# A nanobody on the helices of a phage head morphogenesis protein

Our target is a phage head morphogenesis domain-containing protein from Mycobacteriales, or possibly one domain of it. Here is its sequence: MTPGELAEQFELYVDQLGDKLSVALIAAYEQWQAGTLTTAEFEAVFIQLVGTMNAYARTGADWLGSVYLASTPKGTTLVTVAGETARLADAAATLVALLDTADDLKTQLDRIGRNEPTEAAQQQLVHTYNVHEVPGYRRRLNAGACELCVWLQKKHLDPEGIGYIYPTDKLMHRHTGCRCTPVPATRIERTAA

The site is mostly helical, with nonpolar and aromatic side chains lying among polar and charged ones. Our binder is a nanobody, which starts as this: QVQLQESGGGLVQAGGSLRLSCAASGYTFSTLIMAWYRQAPGKEREFVAAILPGGATLYADSVKGRFTISRDNAKNTVYLQMNSLKPEDTAVYYCAAFGPAPFRFKDYWGQGTQVTVSS

A model of the two together, with the target as the first chain:
Amino acid sequence: MTPGELAEQFELYVDQLGDKLSVALIAAYEQWQAGTLTTAEFEAVFIQLVGTMNAYARTGADWLGSVYLASTPKGTTLVTVAGETARLADAAATLVALLDTADDLKTQLDRIGRNEPTEAAQQQLVHTYNVHEVPGYRRRLNAGACELCVWLQKKHLDPEGIGYIYPTDKLMHRHTGCRCTPVPATRIERTAA
Amino acid sequence: QVQLQESGGGLVQAGGSLRLSCAASGYTFSTLIMAWYRQAPGKEREFVAAILPGGATLYADSVKGRFTISRDNAKNTVYLQMNSLKPEDTAVYYCAAFGPAPFRFKDYWGQGTQVTVSS
């Protein structure tokens, strides 16, 4: 598997999870607005949907990274995010307290649904590289990368051509909506000096 | 791999009840999102109900209050209790599972079971 193939599989994976999560969150919101879910039920569904999809994102990203590295997945090394349930509960409470229009709230739910599993998968992929002792990784731009992602890649600052190289104990810089793929950096990985 | 087998379909009079079952195998069932979809002739497949690993449920508006989804993790089975059936509920009902899978992140589907509601 090439770095380009890894990025394609990663993009396909996170797009599928994000599509499902966005649709499900909007459906739950519509039931809440219709009065067929109570506020407490909507908040529970929100927390469980996002938490479940983030867990799926981490599991699949670990498998994808392990396959790319031609190694057996190291089970139980999935990222543990302290306070994720509490953060999701705060997000749900904020959403139900807003008096914004239905279109604005559906737009926010769509953004959450697309961003949450993507971020979970990106974080897990870097962690998988760390566990497998990959010395560094770089940002691979995916389709529709914004100008900020292009700038963060910093290929214009490195005319030798692969962009900025992160150590695996540091997360890739990102903004909401970032769909870039962390890929191993071959120059760092095998420096003979 | 997840394999899904539906049962419990059949012919029922309007106003009647029917209980569908879907047995799952091949993956840790308790971590899956389980769902029912249906497809009437000449129509697209549509969402009916889902149940999350944590037990929360979602329903299509057209079935809410009449249908109940439940799961039994010990038996690796999801159920759809259908009450107050209408002729409009006539369709092939599909069990679906959503969860992580090694390579090729696909949804899993059963073969379907026919439900026919007569006037």
């Amino acid at each position: 598997m090439t770095p380009g193939e890894l990025a394609e599989q990663f993009e396909l994976y996170v797009d599928q999870l994000g599509d499902k999560l966005s649709v499900a969150l909007i459906a739950a919101y519509e039931q809440w607005q219709a009065g067929t879910l109570t506020t407490a039920e909507f908040e529970a569904v929100f927390i469980q949907l996002v938490g479940t999809m983030n867990a799926y994102a981490r599991t699949g990203a670990d498998w994808l990274g392990s396959v790319y590295l031609a190694s057996t997945p190291k089970g139980t090394t999935l990222v543990t995010v302290a306070g994720e349930t509490a953060r999701l509960a705060d997000a749900a409470a904020t959403l139900v307290a807003l008096l914004d229009t239905a279109d604005d709230l559906k737009t926010q739910l769509d953004r959450i649904g697309r961003n949450e599993p993507t971020e979970a998968a990106q974080q897990q992929l870097v962690h998988t590289y760390n566990v497998h002792e990959v010395p560094g990784y770089r940002r691979r731009l995916n389709a529709g990368a914004c100008e900020l992602c292009v700038w963060l890649q910093k290929k214009h600052l490195d005319p030798e051509g692969i962009g900025y190289i992160y150590p695996t104990d540091k997360l890739m810089h990102r903004h909401t909506g970032c769909r870039c793929t962390p890929v191993p950096a071959t120059r760092i990985e095998r420096t003979a000096a | 791999q997840v394999q899904l087998q539906e049962s419990g379909g059949g012919l029922v009079q309007a106003g009647g009840s029917l209980r569908l079952s879907c047995a799952a195998s091949g993956y840790t069932f308790s971590t899956l999102i389980m769902a029912w979809y249906r497809q009437a002739p000449g129509k697209e497949r549509e969402f009916v109900a889902a149940i999350l690993p944590g037990g929360a449920t979602l329903y299509a508006d057209s079935v809410k209050g009449r249908f109940t989804i439940s799961r039994d993790n010990a038996k690796n089975t999801v159920y759809l209790q259908m009450n107050s059936l209408k002729p409009e509920d006539t369709a092939v009902y599909y069990c679906a599972a959503f969860g992580p899978a090694p390579f090729r992140f696909k949804d899993y589907w059963g073969q379907g079971t026919q439900v026919t509601v007569s006037s």

All the structures and outcomes we discuss are computed, and none has been measured. Residues are numbered sequentially along each chain, without an antibody numbering scheme.

In the starting model, the binder's CDR1 loop meets target Thr52 and Tyr56. CDR2 lies against target Val45, Gln48 and Leu49, while CDR3 reaches target Tyr13, Lys20, Tyr56 and Trp63. Each mutant is made from the running best and compared with it.

## CDR1 and CDR3 around target Tyr56

We begin with I33P in CDR1. Binder Ile33 rests against target Thr52 and Tyr56, and its backbone hydrogen-bonds to that tyrosine. The replacement is predicted to destabilize the complex severely, so we keep the starting design. The mutant cannot be placed reliably on the target. Proline has no amide hydrogen and restricts the backbone, so it may spoil both the bond and the packing.

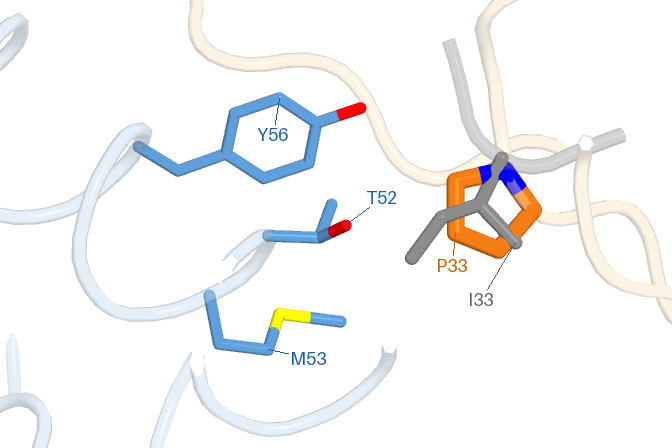
I33P beside target Thr52, Met53 and Tyr56, with the old side chain in gray, the new one in orange and the target's residues in blue. Dashes in these pictures mark polar contacts in a single prediction; the text goes by what most predictions agree on, which may be fewer bonds.

Next comes F105L in CDR3, where the phenylalanine touches target Tyr13. This mutant ranks better and becomes the running best. Leu105 settles among target Gln16, Leu17, Lys20, Met53 and Tyr56, and its backbone hydrogen-bonds to Gln16. A compact, branched side chain probably enters a recess that the ring fits less well.

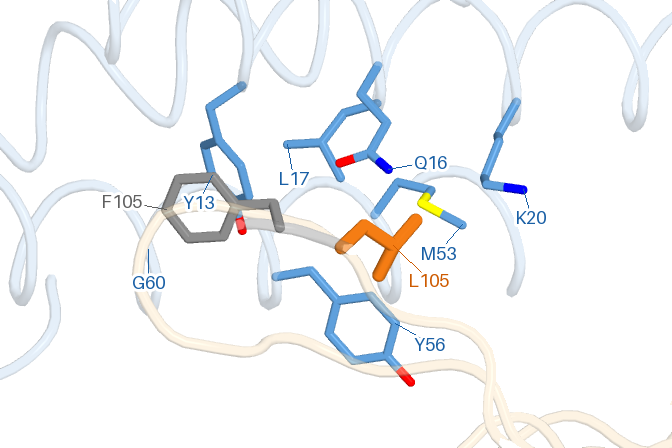
F105L among target Tyr13, Gln16, Leu17, Lys20, Met53 and Tyr56.

In the same loop, P100G removes a proline that lies against target Tyr56 and Thr59. The modelled interface deteriorates sharply, and proline stays. No dependable arrangement of the two proteins emerges. Glycine likely gives up both a nonpolar surface and a restraint on the loop.

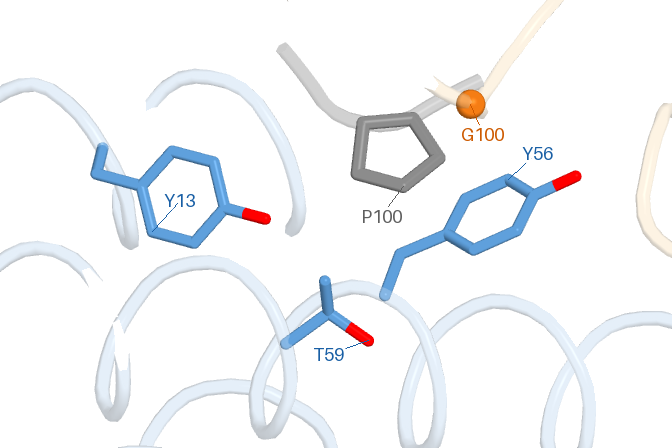
P100G laid onto the earlier design's pose, with target Tyr13, Tyr56 and Thr59.

P100F puts an aromatic ring at that same contact with target Tyr56 and Thr59. It ranks far worse, and its placement is uncertain. Nonpolar character alone seems insufficient here, and proline's shape may be what matters.

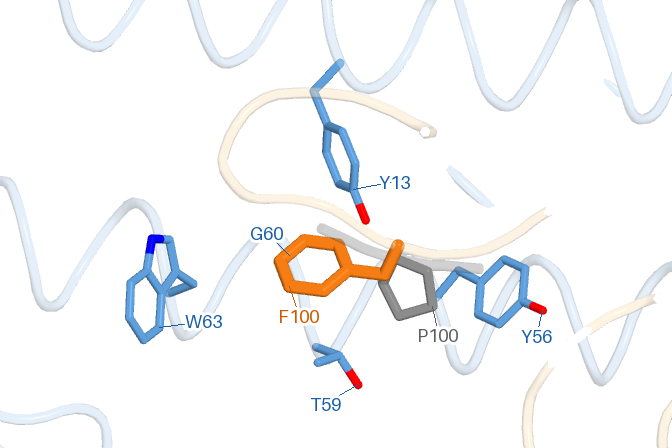
P100F near target Tyr56, Thr59 and Trp63.

## CDR2 along target Gln31 and Gln48

Y59V changes a CDR2 residue whose backbone hydrogen-bonds to target Gln31. The ranking is essentially unchanged, and we keep tyrosine. Valine preserves the bond, as we might expect of a backbone contact. Elsewhere, the salt bridge from binder Asp107 to target Lys20 disappears without an evident net cost.

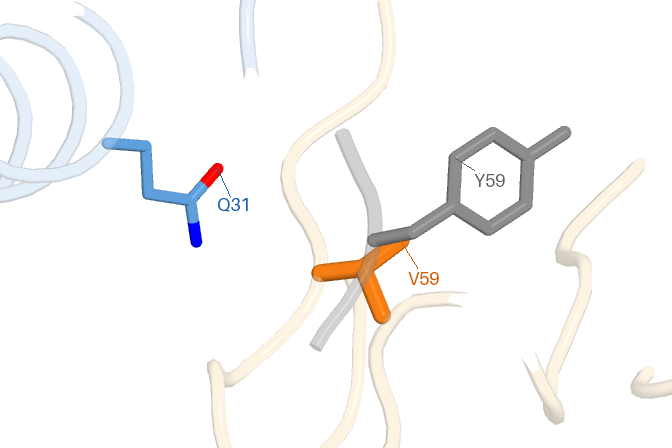
Y59V next to target Gln31.

With L52N, we replace a CDR2 leucine that leans on target Gln48 and Leu49. The result is a much poorer predicted binder, with no trustworthy position on the target, so leucine remains. Asparagine is similar in size, but its amide is probably ill suited to the nonpolar surface that leucine covers.

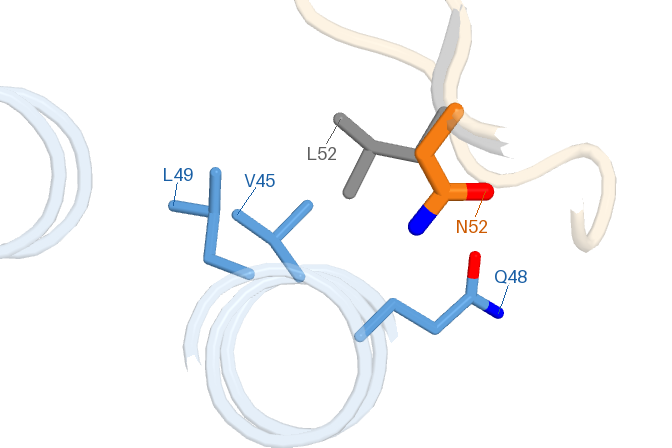
L52N superimposed on the earlier design's pose, with target Val45, Gln48 and Leu49.

## The middle of CDR3

G99S adds a small side chain where binder Gly99 only grazes target Tyr56. This mutant ranks far worse and is set aside. Serine finds no lasting partner, but its neighbors rearrange. Binder Phe98 gains packing against target Leu17 and Tyr56 while losing its backbone bond to Tyr56. Binder Pro100 leaves target Thr59, and binder Leu105 leaves target Leu17. We can infer that glycine permits a loop shape on which those neighbors depend.

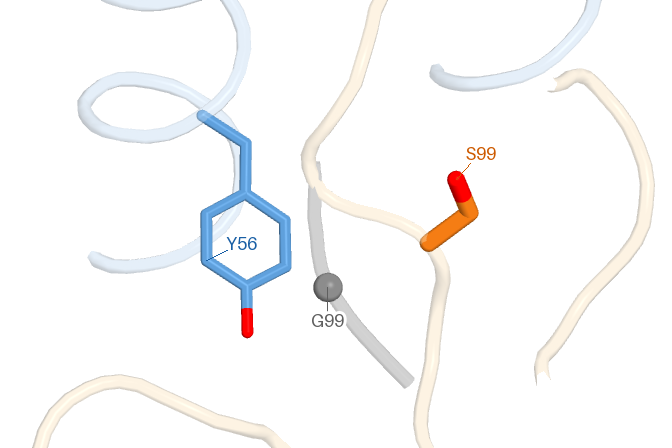
G99S beside target Tyr56.

P100R brings a long, charged side chain to the proline's place against target Tyr56 and Thr59. It is predicted to destabilize the complex greatly, and the model offers no reliable contacts. Together with glycine and phenylalanine, it suggests that this position needs proline's compact, rigid ring.

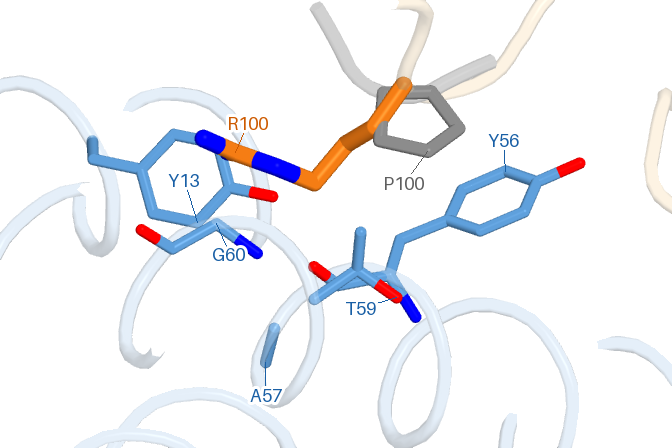
P100R overlaid on the earlier design's pose, near target Tyr13, Tyr56 and Thr59.

## The CDR1 edge

Now consider T31I. Binder Thr31 hydrogen-bonds to target Tyr56 through its backbone. The modelled interface improves, and Ile31 joins Leu105 in the running best. The backbone bond persists and isoleucine adds no contact, while binder Leu105 stops packing against target Gln16 and the Asp107 salt bridge to target Lys20 is lost. The contacts do not explain this gain.

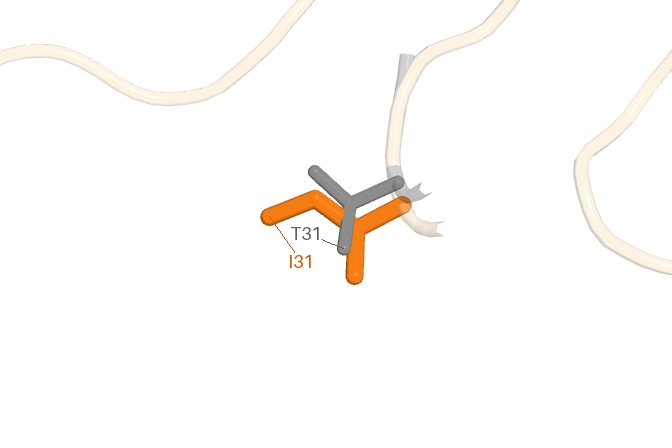
T31I, with no target residue close enough to draw.

Nearby, T28S trims a threonine that has no consistent contact with the target. The mutant ranks about level with the running best, so threonine stays. Serine makes no lasting contact either, which is probably why the methyl group matters so little.

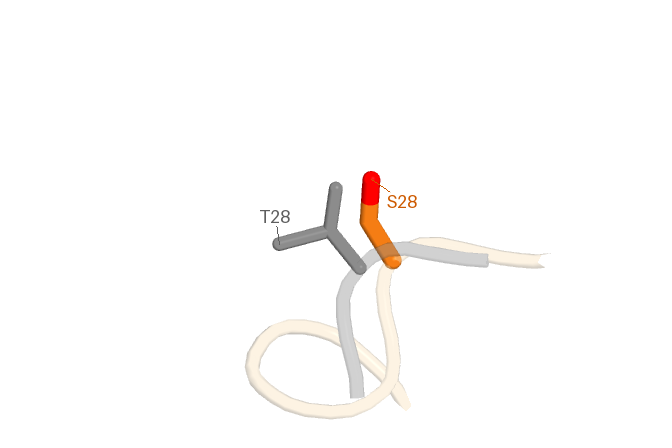
T28S, with no target residue within drawing distance.

## Side-chain contacts of CDR2 and CDR3

We return to binder Leu52, against target Gln48 and Leu49, for L52Y. This is a poorer predicted binder and is not kept. Tyrosine retains target Leu49 but trades Gln48 for Thr52. Farther off, binder Lys64 loses its hydrogen bond to the backbone of target Thr36, and CDR3 loses contacts with target Met53 and Trp63. The larger ring may shift how the whole nanobody sits.

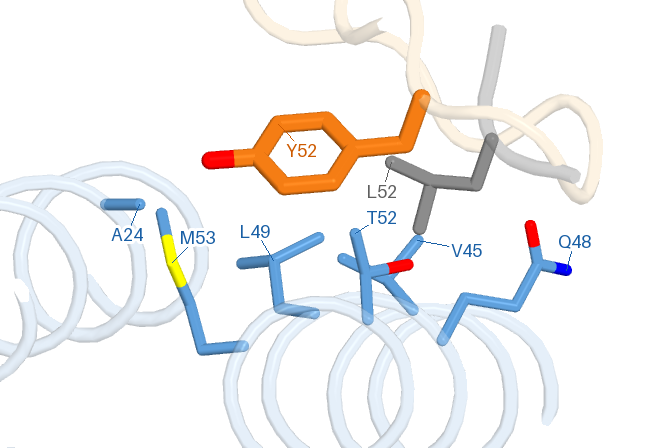
L52Y among target Val45, Gln48, Leu49 and Thr52.

L52H offers a smaller, polar ring to the same target pair, Gln48 and Leu49. Here the modelled interface deteriorates badly, leaving no convincing placement. Across asparagine, tyrosine and histidine, the pattern suggests a need for nonpolar packing of leucine's size, which tyrosine partly supplies.

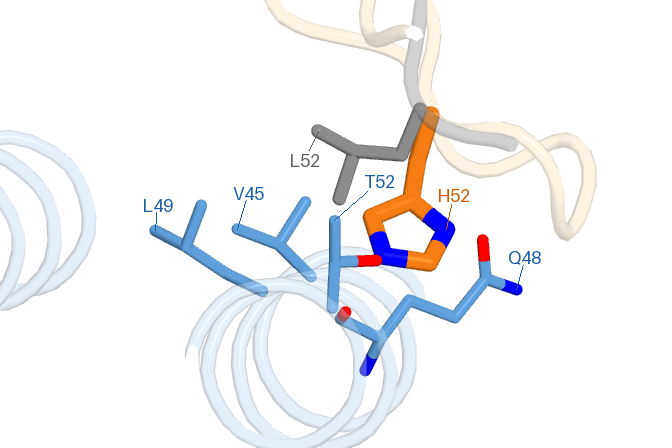
L52H laid onto the earlier design's pose, with target Val45, Gln48, Leu49 and Thr52.

Over in CDR3, L105Q replaces the leucine surrounded by target Leu17, Lys20, Met53 and Tyr56. It ranks far worse. Glutamine keeps the backbone bond to target Gln16 and still touches Leu17 and Lys20, but loses Met53 and Tyr56. Binder Pro100 also parts from target Trp63. The Asp107 salt bridge returns, yet apparently cannot make up for a polar amide in a largely nonpolar recess.

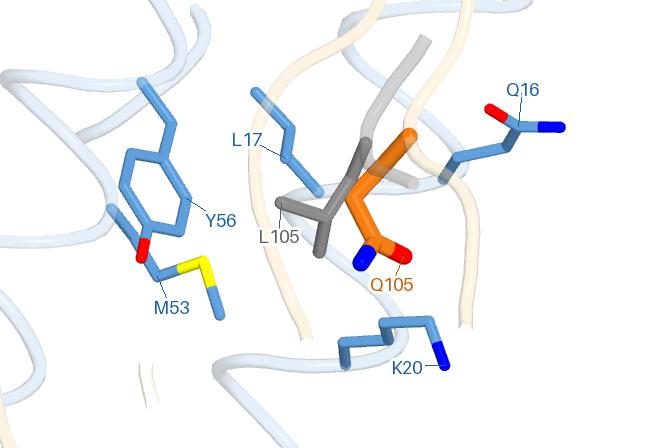
L105Q with target Gln16, Leu17, Lys20, Met53 and Tyr56.

A56L enlarges a CDR2 alanine that touches target Val45 and Gln48 and bonds to Gln48 through its backbone. The replacement is predicted to destabilize the complex, so alanine stays. Leucine keeps those contacts and adds target Ala44, but neighboring binder Gly55 loses its own backbone bond to Gln48. The extra bulk may push this turn out of position.

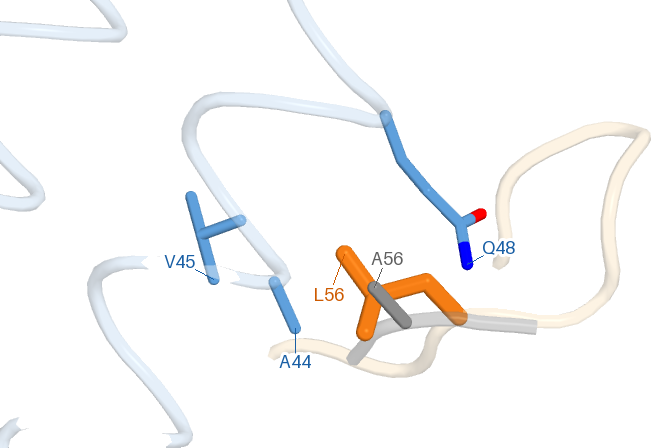
A56L against target Ala44, Val45 and Gln48.

P53F exchanges the CDR2 proline that sits on target Thr52. We get a far poorer predicted binder, whose position is unresolved. Phenylalanine may be too large, or the turn may need proline's restraint; this mutant cannot tell us which.

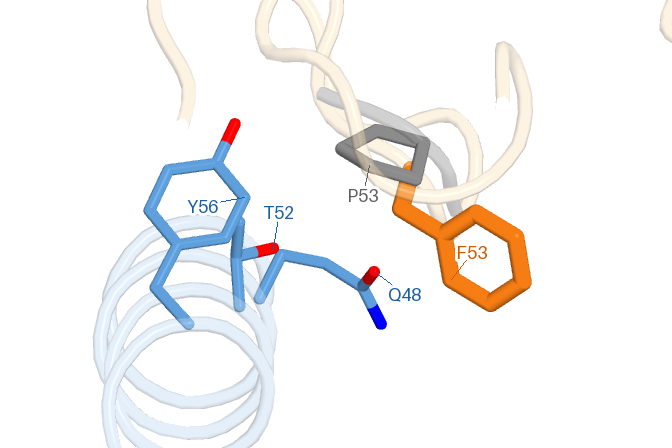
P53F near target Gln48, Thr52 and Tyr56.

L105N places a short amide where binder Leu105 meets target Leu17, Lys20, Met53 and Tyr56. The modelled interface deteriorates greatly. Asparagine touches target Tyr13 and Leu17 and keeps the backbone bond to Gln16, while binder Phe98 takes up contacts with target Leu17, Lys20 and Met53. Both amides preserve the backbone bond, so leucine's advantage likely lies in its nonpolar fit.

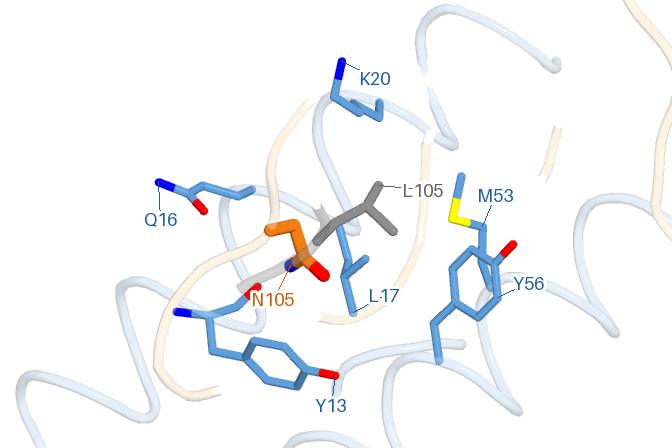
L105N among target Tyr13, Gln16, Leu17, Lys20, Met53 and Tyr56.

L58H alters a CDR2 leucine that, in the running best, touches Leu37 in a target loop. The mutant ranks much worse, and leucine is retained. With no reliable complex to inspect, we can only infer that histidine is a poor substitute in a contact between two leucines.

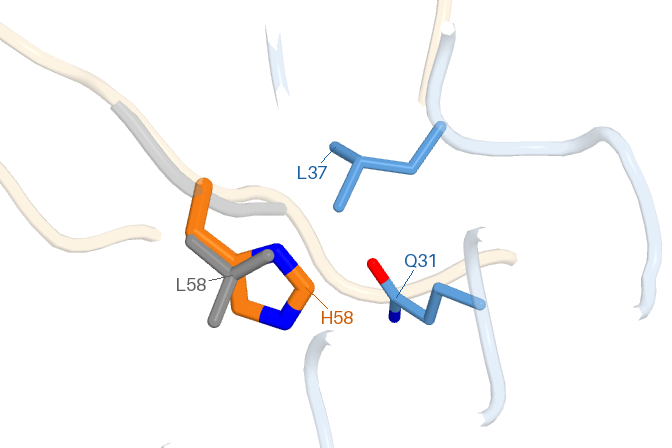
L58H superimposed on the earlier design's pose, with target Gln31 and Leu37.

F98M changes a CDR3 phenylalanine whose contact in the running best is a backbone hydrogen bond to target Tyr56. This replacement is predicted to stabilize the complex, and we carry it forward. Met98 keeps the bond and lies against target Lys20. Binder Asp107 regains its salt bridge to that lysine and binder Leu105 again packs against target Gln16, although binder Phe103 loses target Met1. Flexible methionine may fit alongside the lysine's hydrocarbon stem more easily than a ring does.

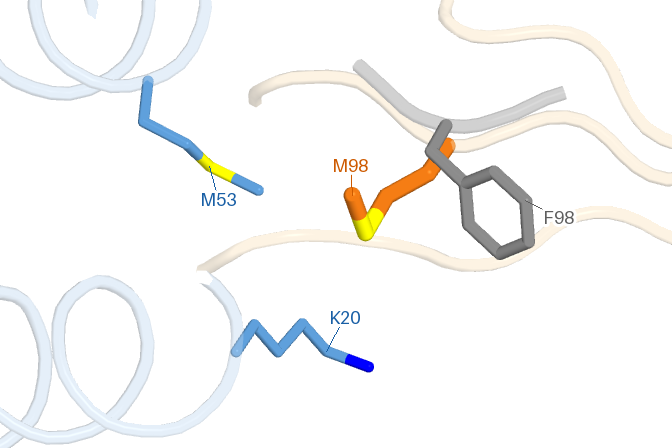
F98M beside target Lys20 and Met53.

## The whole interface

The best design overall carries T31I, F98M and F105L. It ranks far better than the start, and its interface is predicted with confidence. Here is its sequence: QVQLQESGGGLVQAGGSLRLSCAASGYTFSILIMAWYRQAPGKEREFVAAILPGGATLYADSVKGRFTISRDNAKNTVYLQMNSLKPEDTAVYYCAAMGPAPFRLKDYWGQGTQVTVSS

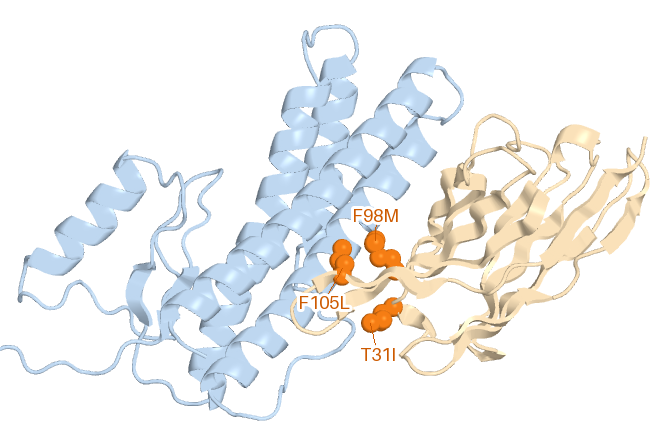
The final complex, with the target in pale blue, the binder in pale orange and the side chains that differ from the start as orange spheres.

So what does this target want? The predictions favor a binder organized around target Tyr56, which hydrogen-bonds to the backbones of binder Ile31, Ile33 and Met98. In CDR3, they favor leucine at 105 for the recess by target Leu17 and Met53, flexible methionine at 98 beside target Lys20, and Gly99 followed by Pro100, which rests on target Tyr56, Thr59 and Trp63. Isoleucine is preferred to threonine at 31, for reasons that remain unclear.

In CDR2, they favor leucines at 52 and 58, proline at 53, and a small residue at 56, in a turn whose backbone bonds to target Gln48. Binder positions 28 and 59 tolerate the replacements tried, without benefit.

The predictions argue against polar side chains at binder positions 52, 58 and 105, extra bulk at 52, 53, 56 and 99, proline at 33, and giving up proline at 100. Above all, they favor nonpolar side chains of moderate size on loops that keep their shape.